Substitutions in an antibody Fv against an Enterobacter cloacae tetratricopeptide repeat protein

The surface covered by the binder ran across several helices and connecting loops of a tetratricopeptide repeat protein from Enterobacter cloacae, mixing aromatic side chains with charged and polar ones. All structures, and all verdicts on whether binding rose, fell or held, came from computation rather than measurement.

Target sequence: MRLLFFLFIISATSCVSQPTNIDLATETNADDLYTIANMYSSGFGAPKDIGTAFKLYEKAARLGNVDAQLAVGDFYYDGTEVQRSYSKARYWYEKSARGGNAISQSNLGYMYLNGEGVSVDNKPARFWFELAVKQGDPAAECFFGV

Starting Fv: VH: EVQLVESGGGLVQPGGSLRLSCAASGFFLFNSSIHWVRQAPGKGLEWVGWINARYGITDYADSVKGRFTISADTSKNTAYLQMNSLRAEDTAVYYCARYRFSLGYWGQGTLVTVSS VL: DIQMTQSPSSLSASVGDRVTITCRASQDIDKELAWYQQKPGKAPKLLIYSASKLLSGVPSRFSGSGSGTDFTLTISSLQPEDFATYYCQQDLNSRLTFGQGTKVEIK

In silico complex, binder last:
């Protein structure tokens, strides 16, 4: 981490981001995969490549990285690199929400309130919004508060 | 409440440039996808492009690719449409919209007129 | 890109009429279809998403149906405030496309 910042901040010469030579097919650390996916998504530390980023997010999500599960949910919700699917978005948001991600908890509450990928059901909607509010998510407080 | 306010429209000569702003309130831009849609006078709706700032994703309609750039400043909760090499056919009302249940939230639009 | 074709391009109707507008996609878009209403000088307003799901606050006289390539918007009993232009829009993925619009006018 610190070495990457140092290389990027070296102002004396212009440096081109270089892809890592990590064997992505065999990498099993979910947090490392998530970090590498972010590099491909942003183009910082690797050439920008949203398709590669999605594959890495998906692998990290399957290995239990909670932020990657949010990312895969968002890709299905927006139809990025995949056909849009509210039901698959909900599936990944639920995994992420159960892992404590407040944004996913708010997204899942919203999906139950409005029937995206599930039948409308205000009970689970309230449940998930209340968890997000407990973590201080302003979107959940604004939406659910009154 | 969710609000989107476009600004920066006006009269510009062909070949010129203009930057439109989409100021968002009632939600965080970093957690949302923003689309730009335009409508030429008396014509239908045309998708221009979109951004998701969290993941660094942008994409553009073929008619504007290479000339238009969508960006966001999440600290100002504002998205931008930079329009370069403007043509007469770019004359339109430009809307920004938040993707939620498809394009559920729209601004009121800003008019761009490209004319000599 | 996915082409969206609306029919008819315009129609004239009286208050109380049943109005039907169709939209055809150039490829299978499953149920990823939205309907919008636009009045002159105003931004479009989302009515229906996922082909048939009515947005909160939209009157129940509006309904949507269809899947695959063929979709229908129905207004069961036209009201004075329903005279507007209607657009379909596919959102199978992030690259959205709209139909050319259908103008509903007073007879």
């Amino acid at each position: 981490m610190r070495l990457l910042f140092f290389l990027f901040i070296i102002s004396a010469t212009s440096c081109v981001s270089q892809p890592t030579n990590i064997d992505l097919a065999t990498e099993t650390n979910a947090d490392d995969l998530y970090t590498i996916a972010n590099m491909y998504s942003s183009g910082f530390g690797a050439p920008k490549d949203i398709g590669t980023a999605f594959k890495l997010y998906e692998k990290a999500a399957r290995l239990g990285n909670v932020d990657a599960q949010l990312a895969v949910g968002d890709f299905y919700y927006d139809g990025t690199e995949v056909q849009r699917s509210y039901s698959k978005a909900r599936y990944w948001y639920e995994k992420s929400a159960r892992g404590g991600n407040a944004i996913s908890q708010s997204n899942l509450g919203y999906m139950y309130l409005n029937g995206e990928g599930v039948s409308v059901d205000n009970k689970p909607a309230r449940f998930w919004f209340e968890l997000a509010v407990k973590q201080g998510d302003p979107a959940a407080e604004c939406f659910f508060g009154v | 409440e969710v609000q989107l306010v476009e600004s920066g429209g006006g009269l510009v000569q062909p070949g010129g440039s203009l930057r439109l702003s989409c100021a968002a309130s009632g939600f965080f831009l970093f957690n949302s996808s923003i689309h730009w849609v335009r409508q030429a006078p008396g014509k239908g709706l045309e998708w221009v492009g979109w951004i998701n700032a969290r993941y660094g994703i942008t994409d553009y309609a073929d008619s504007v690719k290479g000339r238009f750039t969508i960006s966001a400043d999440t600290s100002k909760n504002t998205a931008y449409l930079q329009m370069n090499s403007l043509r007469a056919e770019d004359t339109a009302v430009y809307y920004c919209a938040r993707y939620r249940f498809s394009l559920g939230y729209w601004g009121q639009g800003t008019l761009v007129t490209v004319s000599s | 890109d996915i082409q969206m074709t609306q029919s008819p391009s315009s129609l004239s109707a009286s208050v109380g009429d049943r109005v039907t507008i169709t939209c055809r996609a150039s490829q299978d878009i499953d149920k990823e279809l939205a309907w919008y209403q636009q009045k002159p000088g105003k931004a479009p307003k989302l009515l229906i998403y996922s082909a048939s799901k009515l947005l909160s606050g939209v009157p129940s006289r509006f309904s949507g149906s269809g899947s695959g390539t063929d979709f229908t918007l129905t207004i069961s009993s036209l009201q004075p405030e329903d005279f507007a232009t209607y657009y379909c829009q596919q959102d199978l993925n992030s690259r959205l496309t709209f139909g050319q619009g259908t103008k509903v006018e007073i007879k």

Binder residues are marked HC (heavy chain) or LC (light chain), and unmarked residues belong to the target. Numbering is sequential along each chain. Each candidate was compared with the parent sequence, the best design up to that point.

Candidate 1 carried HC S33F + HC S102Q. HC S33, in CDR-H1, had hydrogen-bonded to D78, while HC S102, in CDR-H3, had only grazed Y86. All told, the variant was predicted to bind more weakly. It could not be placed on the target with confidence. Either larger side chain may have crowded the interface, but their effects could not be separated.

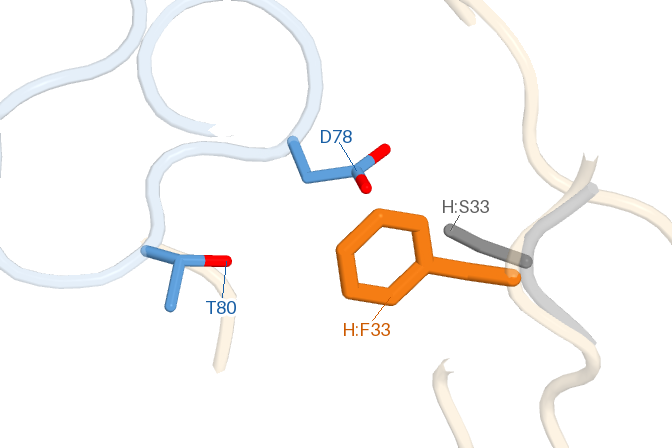
HC S33F near D78 and T80, with the variant laid onto the parent's pose, the old side chain gray, the new one orange and target residues blue. Only one of the repeated predictions is pictured each time, with dashes for its possible hydrogen bonds; the discussion ignores those that don't recur across predictions.

Candidate 2 carried HC R54S, at a CDR-H2 arginine that had lightly brushed D74 and I103. The variant was modelled as a worse binder than the parent sequence. No reliable pose emerged. Such light contact explained little, although positive charge near the acidic D74 may have been useful.

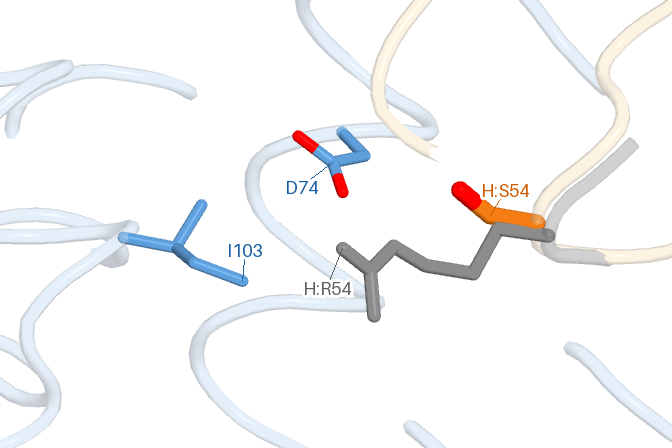
HC R54S near D74 and I103, overlaid on the parent's pose.

Candidate 3 carried LC L92Q. The CDR-L3 leucine had packed against Q83 and shared a backbone hydrogen bond with R84. The model suggested that the substitution hindered recognition of the target. The binding mode became uncertain. Glutamine could in principle keep the backbone bond, so the loss of nonpolar packing was the likelier cause.

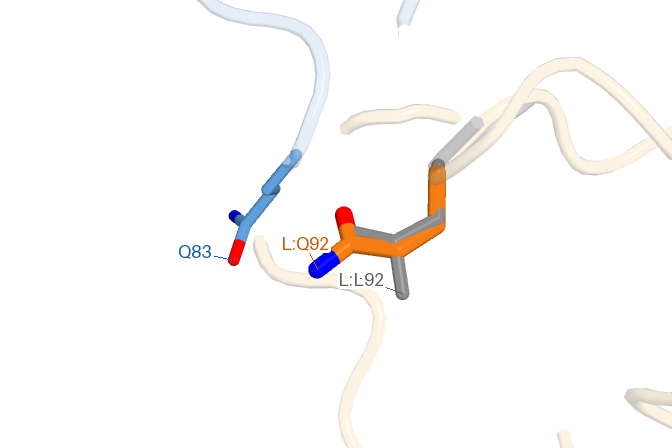
LC L92Q beside Q83, overlaid on the parent's pose.

Candidate 4 carried HC G104L, at a CDR-H3 glycine with no lasting target contact. Overall, the variant was expected to bind more weakly. It found no dependable pose. The loop may have needed glycine's small size or backbone freedom.

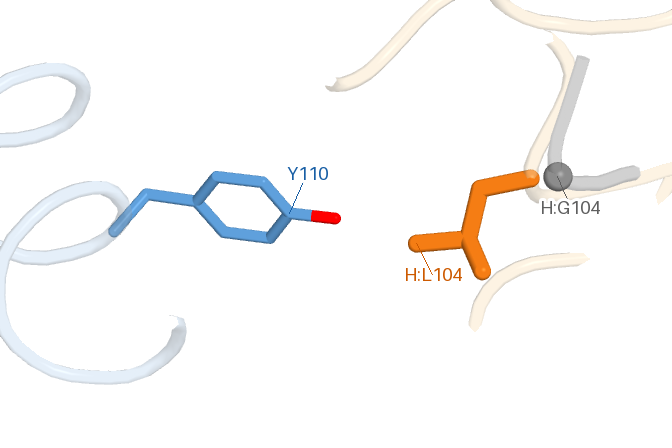
HC G104L, shown with Y110.

Candidate 5 carried HC F101A + LC S94A. HC F101, in CDR-H3, had packed against Y110, N114 and E116, its backbone bonded to Y77. LC S94, in CDR-L3, had made a backbone hydrogen bond with G79. The variant was predicted to be a far better binder and became the parent sequence. HC A101 kept the Y77 bond, packed on E116 and added a backbone bond to it, while LC A94 bonded to the backbones of both D78 and G79. Neighbouring HC R100 gained packing and a hydrogen bond with Y77, plus a salt bridge with E116. Smaller side chains plausibly let the loops settle closer, though neither substitution could be credited alone.

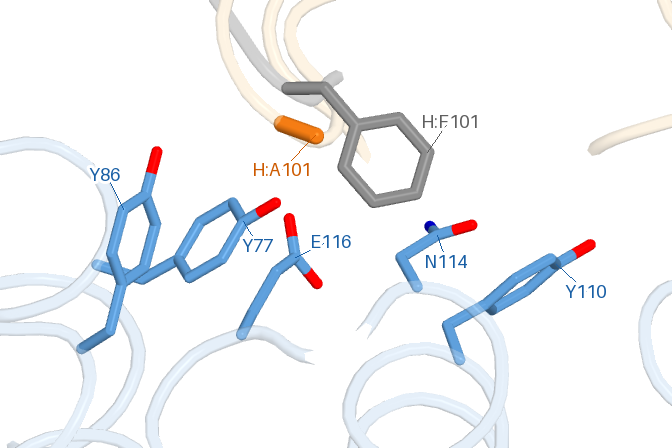
HC F101A among Y77, Y86, Y110, N114 and E116.

Candidate 6 carried HC F30W + LC L92R. HC F30, in CDR-H1, had made no steady contact, and LC L92 had lain against Q83 with its backbone bonded to R84. The model suggested that the pair greatly hindered recognition. HC W30 still had no stable partner, while LC R92 kept the leucine's contacts and added a hydrogen bond to Q83. The contacts did not explain the drop. Positive charge near R84, or tryptophan disturbing CDR-H1, might have been responsible.

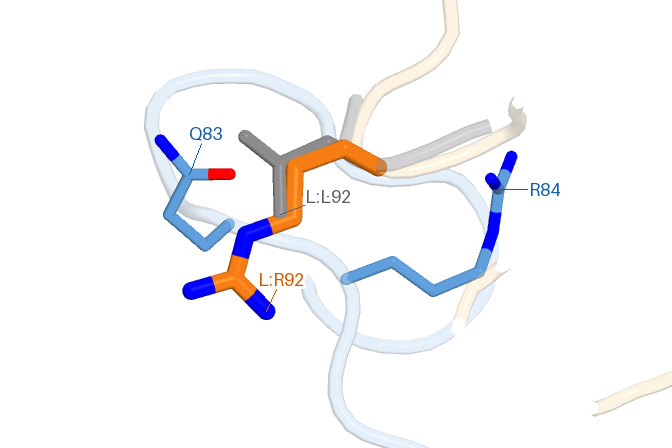
LC L92R beside Q83 and R84.

Candidate 7 carried HC S102T + LC Y49W. HC S102 had skimmed Y86, and the framework residue LC Y49 had hydrogen-bonded to the N114 backbone. Taken together, the substitutions were predicted to weaken binding sharply. HC T102 still only grazed Y86, and LC W49 traded the hydrogen bond for packing on Y86, G115 and E116. The tyrosine hydroxyl may have been worth more than that packing, or threonine's branch may have strained CDR-H3.

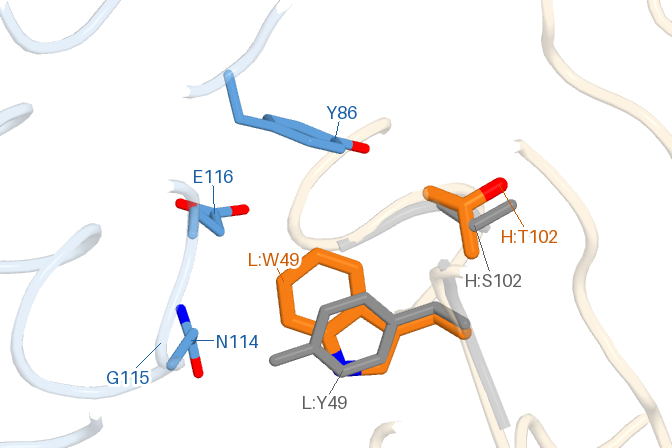
LC Y49W and HC S102T, with Y86, N114, G115 and E116.

Candidate 8 carried LC A94R, where alanine had bonded backbone to backbone with D78 and G79. The variant was computed to be a much worse binder than the parent sequence. No trustworthy pose was obtained. Although D78 offered an opposite charge, so close an approach of the backbones probably left no room for arginine.

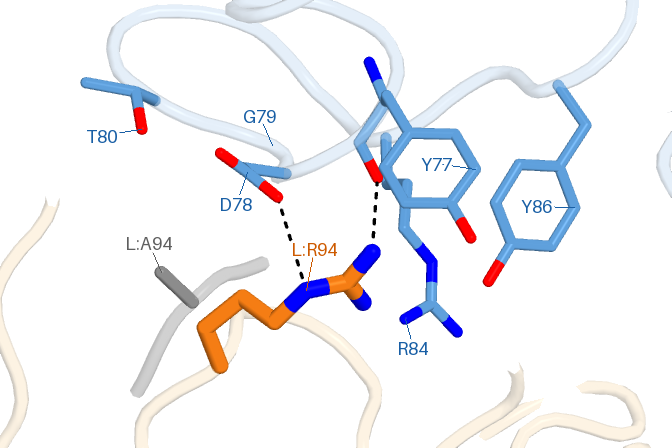
LC A94R with Y77, D78, G79, T80, R84 and Y86.

Candidate 9 carried HC N52R. The CDR-H2 asparagine had hydrogen-bonded to D78. The model suggested that this greatly enhanced recognition, and the variant became the parent sequence. HC R52 packed against D74 and formed salt bridges with both D74 and D78. A long, positive side chain evidently suited these aspartates, which sat one helical turn apart. That appeared to outweigh losing the hydrogen bond from HC S33 to D78 and the salt bridge from LC D91 to R84.

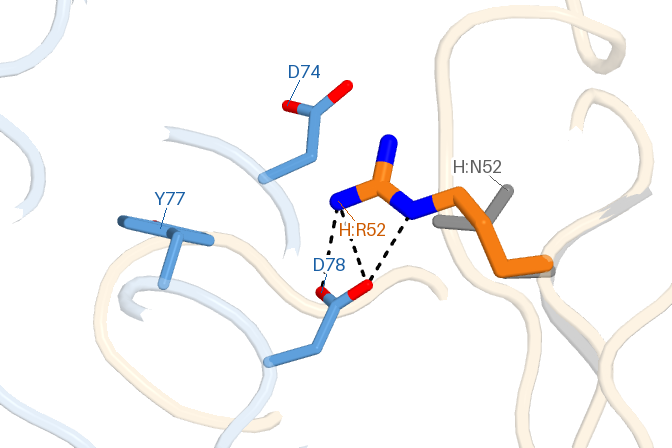
HC N52R with D74, Y77 and D78.

Candidate 10 carried HC W50T + HC Y55V, both in CDR-H2. HC W50 had packed on D78. HC Y55 had packed against Y57, A71, D74 and F75, hydrogen-bonding to D74 and, through its backbone, to S41. On balance, the variant was predicted to bind more weakly. Neither new residue held a steady contact, and nearby contacts with K48 and T80 were lost. HC F30, HC S33 and HC R54 picked up contacts with I103, D78 and L70, respectively, but these apparently could not replace the aromatic rings.

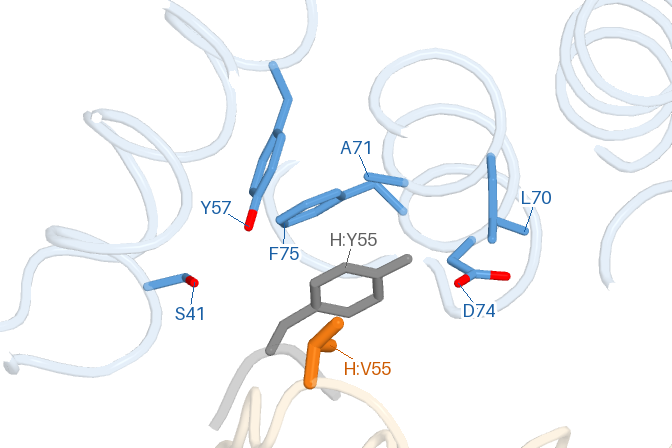
HC Y55V with S41, Y57, L70, A71, D74 and F75.

Candidate 11 carried HC R100L + LC E32G. HC R100 had hydrogen-bonded to Y77 and N107, packed on Y110 and formed a salt bridge with E116. LC E32, in CDR-L1, had just reached R84 and Y86. The variant was modelled as about as good a binder as the parent sequence, which was retained. HC L100 kept only the Y110 packing, and LC G32 had no steady contact. The arginine's polar bonds may have added little net benefit, unless the glycine offset their loss.

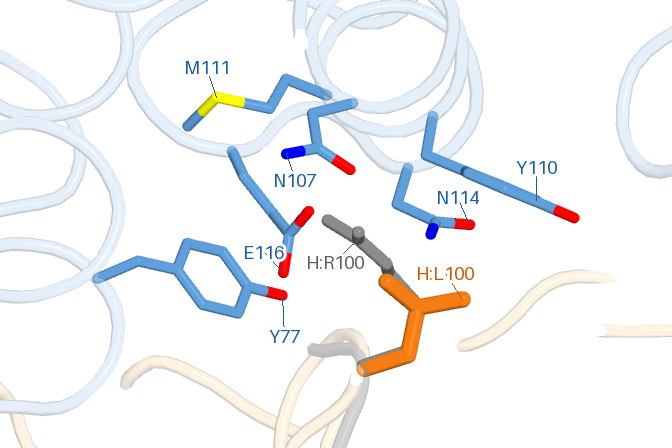
HC R100L with Y77, N107, Y110, M111, N114 and E116.

Candidate 12 carried HC F28Y + LC L92M. HC F28, in CDR-H1, had rested on P138, and LC L92 had engaged Q83 and the R84 backbone. The model suggested little effect on recognition, so the parent sequence stayed. Both replacements kept those contacts, and LC D91 regained its salt bridge with R84. Methionine, unlike glutamine or arginine, preserved leucine's nonpolar character, which may explain why it was tolerated.

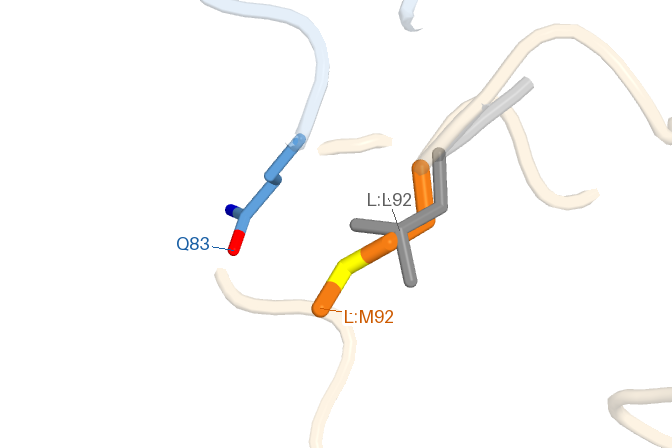
LC L92M beside Q83.

Candidate 13 carried HC S102N, at the serine that had lightly touched Y86. This variant was predicted to bind far more weakly. HC N102 made no steady contact. The hydrogen bond from HC R100 to Y77 disappeared, as did the backbone bond from HC A101 to E116 and the packing of LC L92 on Q83. The larger side chain probably distorted CDR-H3, consistent with the poorer predictions for the candidates containing glutamine or threonine here.

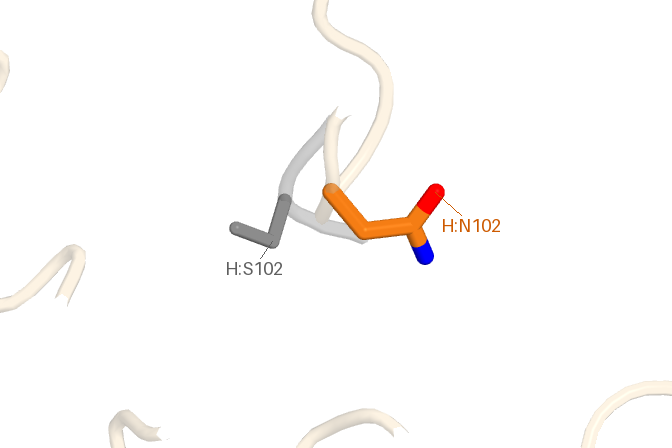
HC S102N, with no target residue close enough to be drawn.

Candidate 14 carried HC F28I + LC S50I. HC F28 had packed on P138, and LC S50, in CDR-L2, had made marginal contact with Y86. The variant was expected to bind about as well as the parent sequence and was not carried forward. HC I28 still packed on P138, and LC I50 packed against Y86 and E116. However, HC I57 lost its contact with T80 and LC K53 its bond to the G115 backbone, so gains and losses may have cancelled.

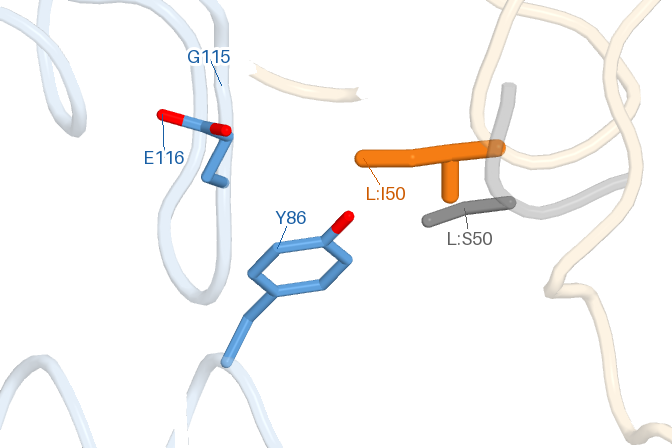
LC S50I with Y86, G115 and E116.

Candidate 15 carried HC S33G + HC G56F. HC S33 by then only brushed D78, and HC G56, in CDR-H2, had offered a backbone hydrogen bond to K48. The model suggested that the pair enhanced recognition, and it was adopted into the parent sequence. HC G33 made no steady contact, while HC F56 kept the K48 bond and packed against S41, S42 and F44. Covering this patch with a ring was a plausible source of the gain, although neither substitution was tried alone.

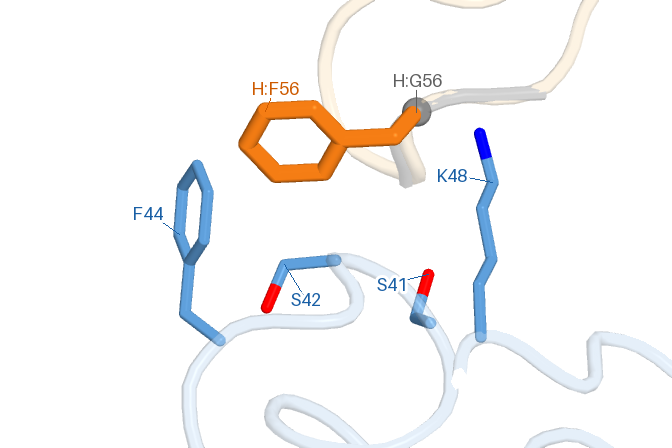
HC G56F with S41, S42, F44 and K48.

Candidate 16 carried HC I57G. This CDR-H2 isoleucine had packed against I50, F75 and T80. All told, the variant was predicted to bind much more weakly. HC G57 held no stable contact. Removing the side chain presumably uncovered a largely hydrophobic patch and may also have loosened the loop.

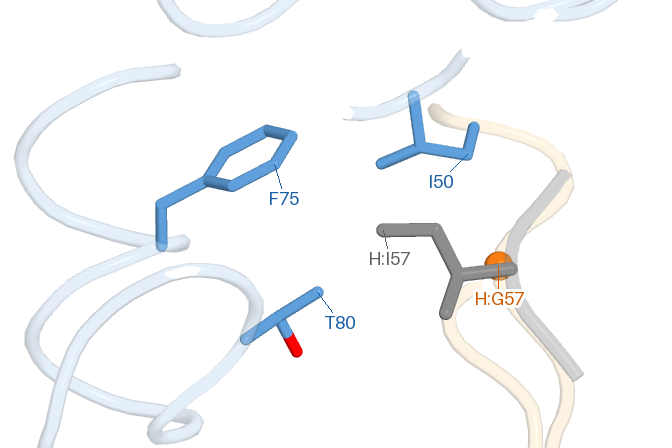
HC I57G with I50, F75 and T80.

Candidate 17 carried LC D30N, at a CDR-L1 aspartate that had grazed Q83. The variant was modelled as roughly equal to the parent sequence, which was kept. LC N30 made no steady contact, and HC F56 lost its packing on F44. The charge at this peripheral position seemed to matter little.

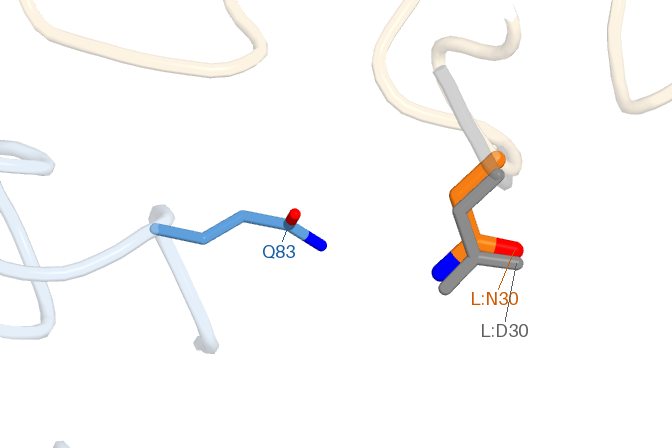
LC D30N near Q83.

The best design overall was candidate 15, which had accumulated HC S33G + HC N52R + HC G56F + HC F101A + LC S94A. It was predicted to bind far better than the starting Fv, with a confidently modelled interface.

Final Fv: VH: EVQLVESGGGLVQPGGSLRLSCAASGFFLFNSGIHWVRQAPGKGLEWVGWIRARYFITDYADSVKGRFTISADTSKNTAYLQMNSLRAEDTAVYYCARYRASLGYWGQGTLVTVSS VL: DIQMTQSPSSLSASVGDRVTITCRASQDIDKELAWYQQKPGKAPKLLIYSASKLLSGVPSRFSGSGSGTDFTLTISSLQPEDFATYYCQQDLNARLTFGQGTKVEIK

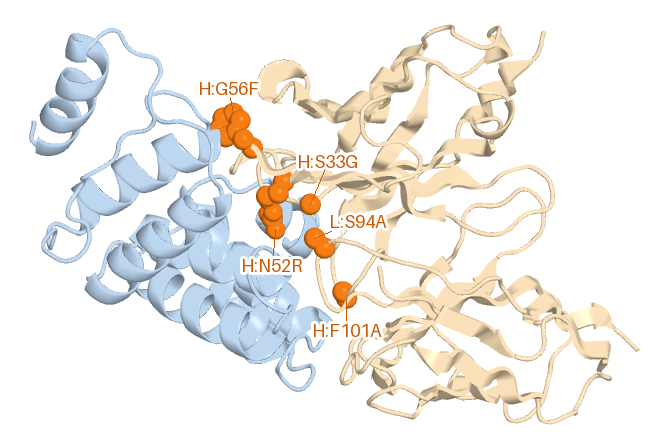
The whole final complex, with the target pale blue, the binder pale orange and side chains that differ from the start shown as orange spheres.

For this target, the predictions favored a CDR-H2 that combined positive charge with large hydrophobic side chains. The clearest evidence supported arginine at HC 52, bridging D74 and D78, and isoleucine at HC 57, against I50, F75 and T80. Aromatic residues at HC 50 and HC 55 were favored as a pair, as was phenylalanine at HC 56, over S41, S42 and F44, together with glycine at HC 33.

Where the binder's backbone met the target, the predictions favored small residues: alanine at HC 101, near Y77 and E116, together with alanine at LC 94, against D78 and G79. Leucine or methionine suited LC 92, beside Q83. HC Y99 and LC D91 engaged R84 in the final model but were never varied, and LC Y49 hydrogen-bonded to the backbone of N114 and G115. HC 28, HC 100 and LC 30 appeared more tolerant.

The predictions argued against enlarging HC S102 or HC G104, placing arginine at LC 94, making LC 92 polar, replacing HC R54 with serine, or stripping the hydrophobic side chains from CDR-H2. Several of these positions made little direct contact, so a residue that scarcely touched the target was not necessarily free to change.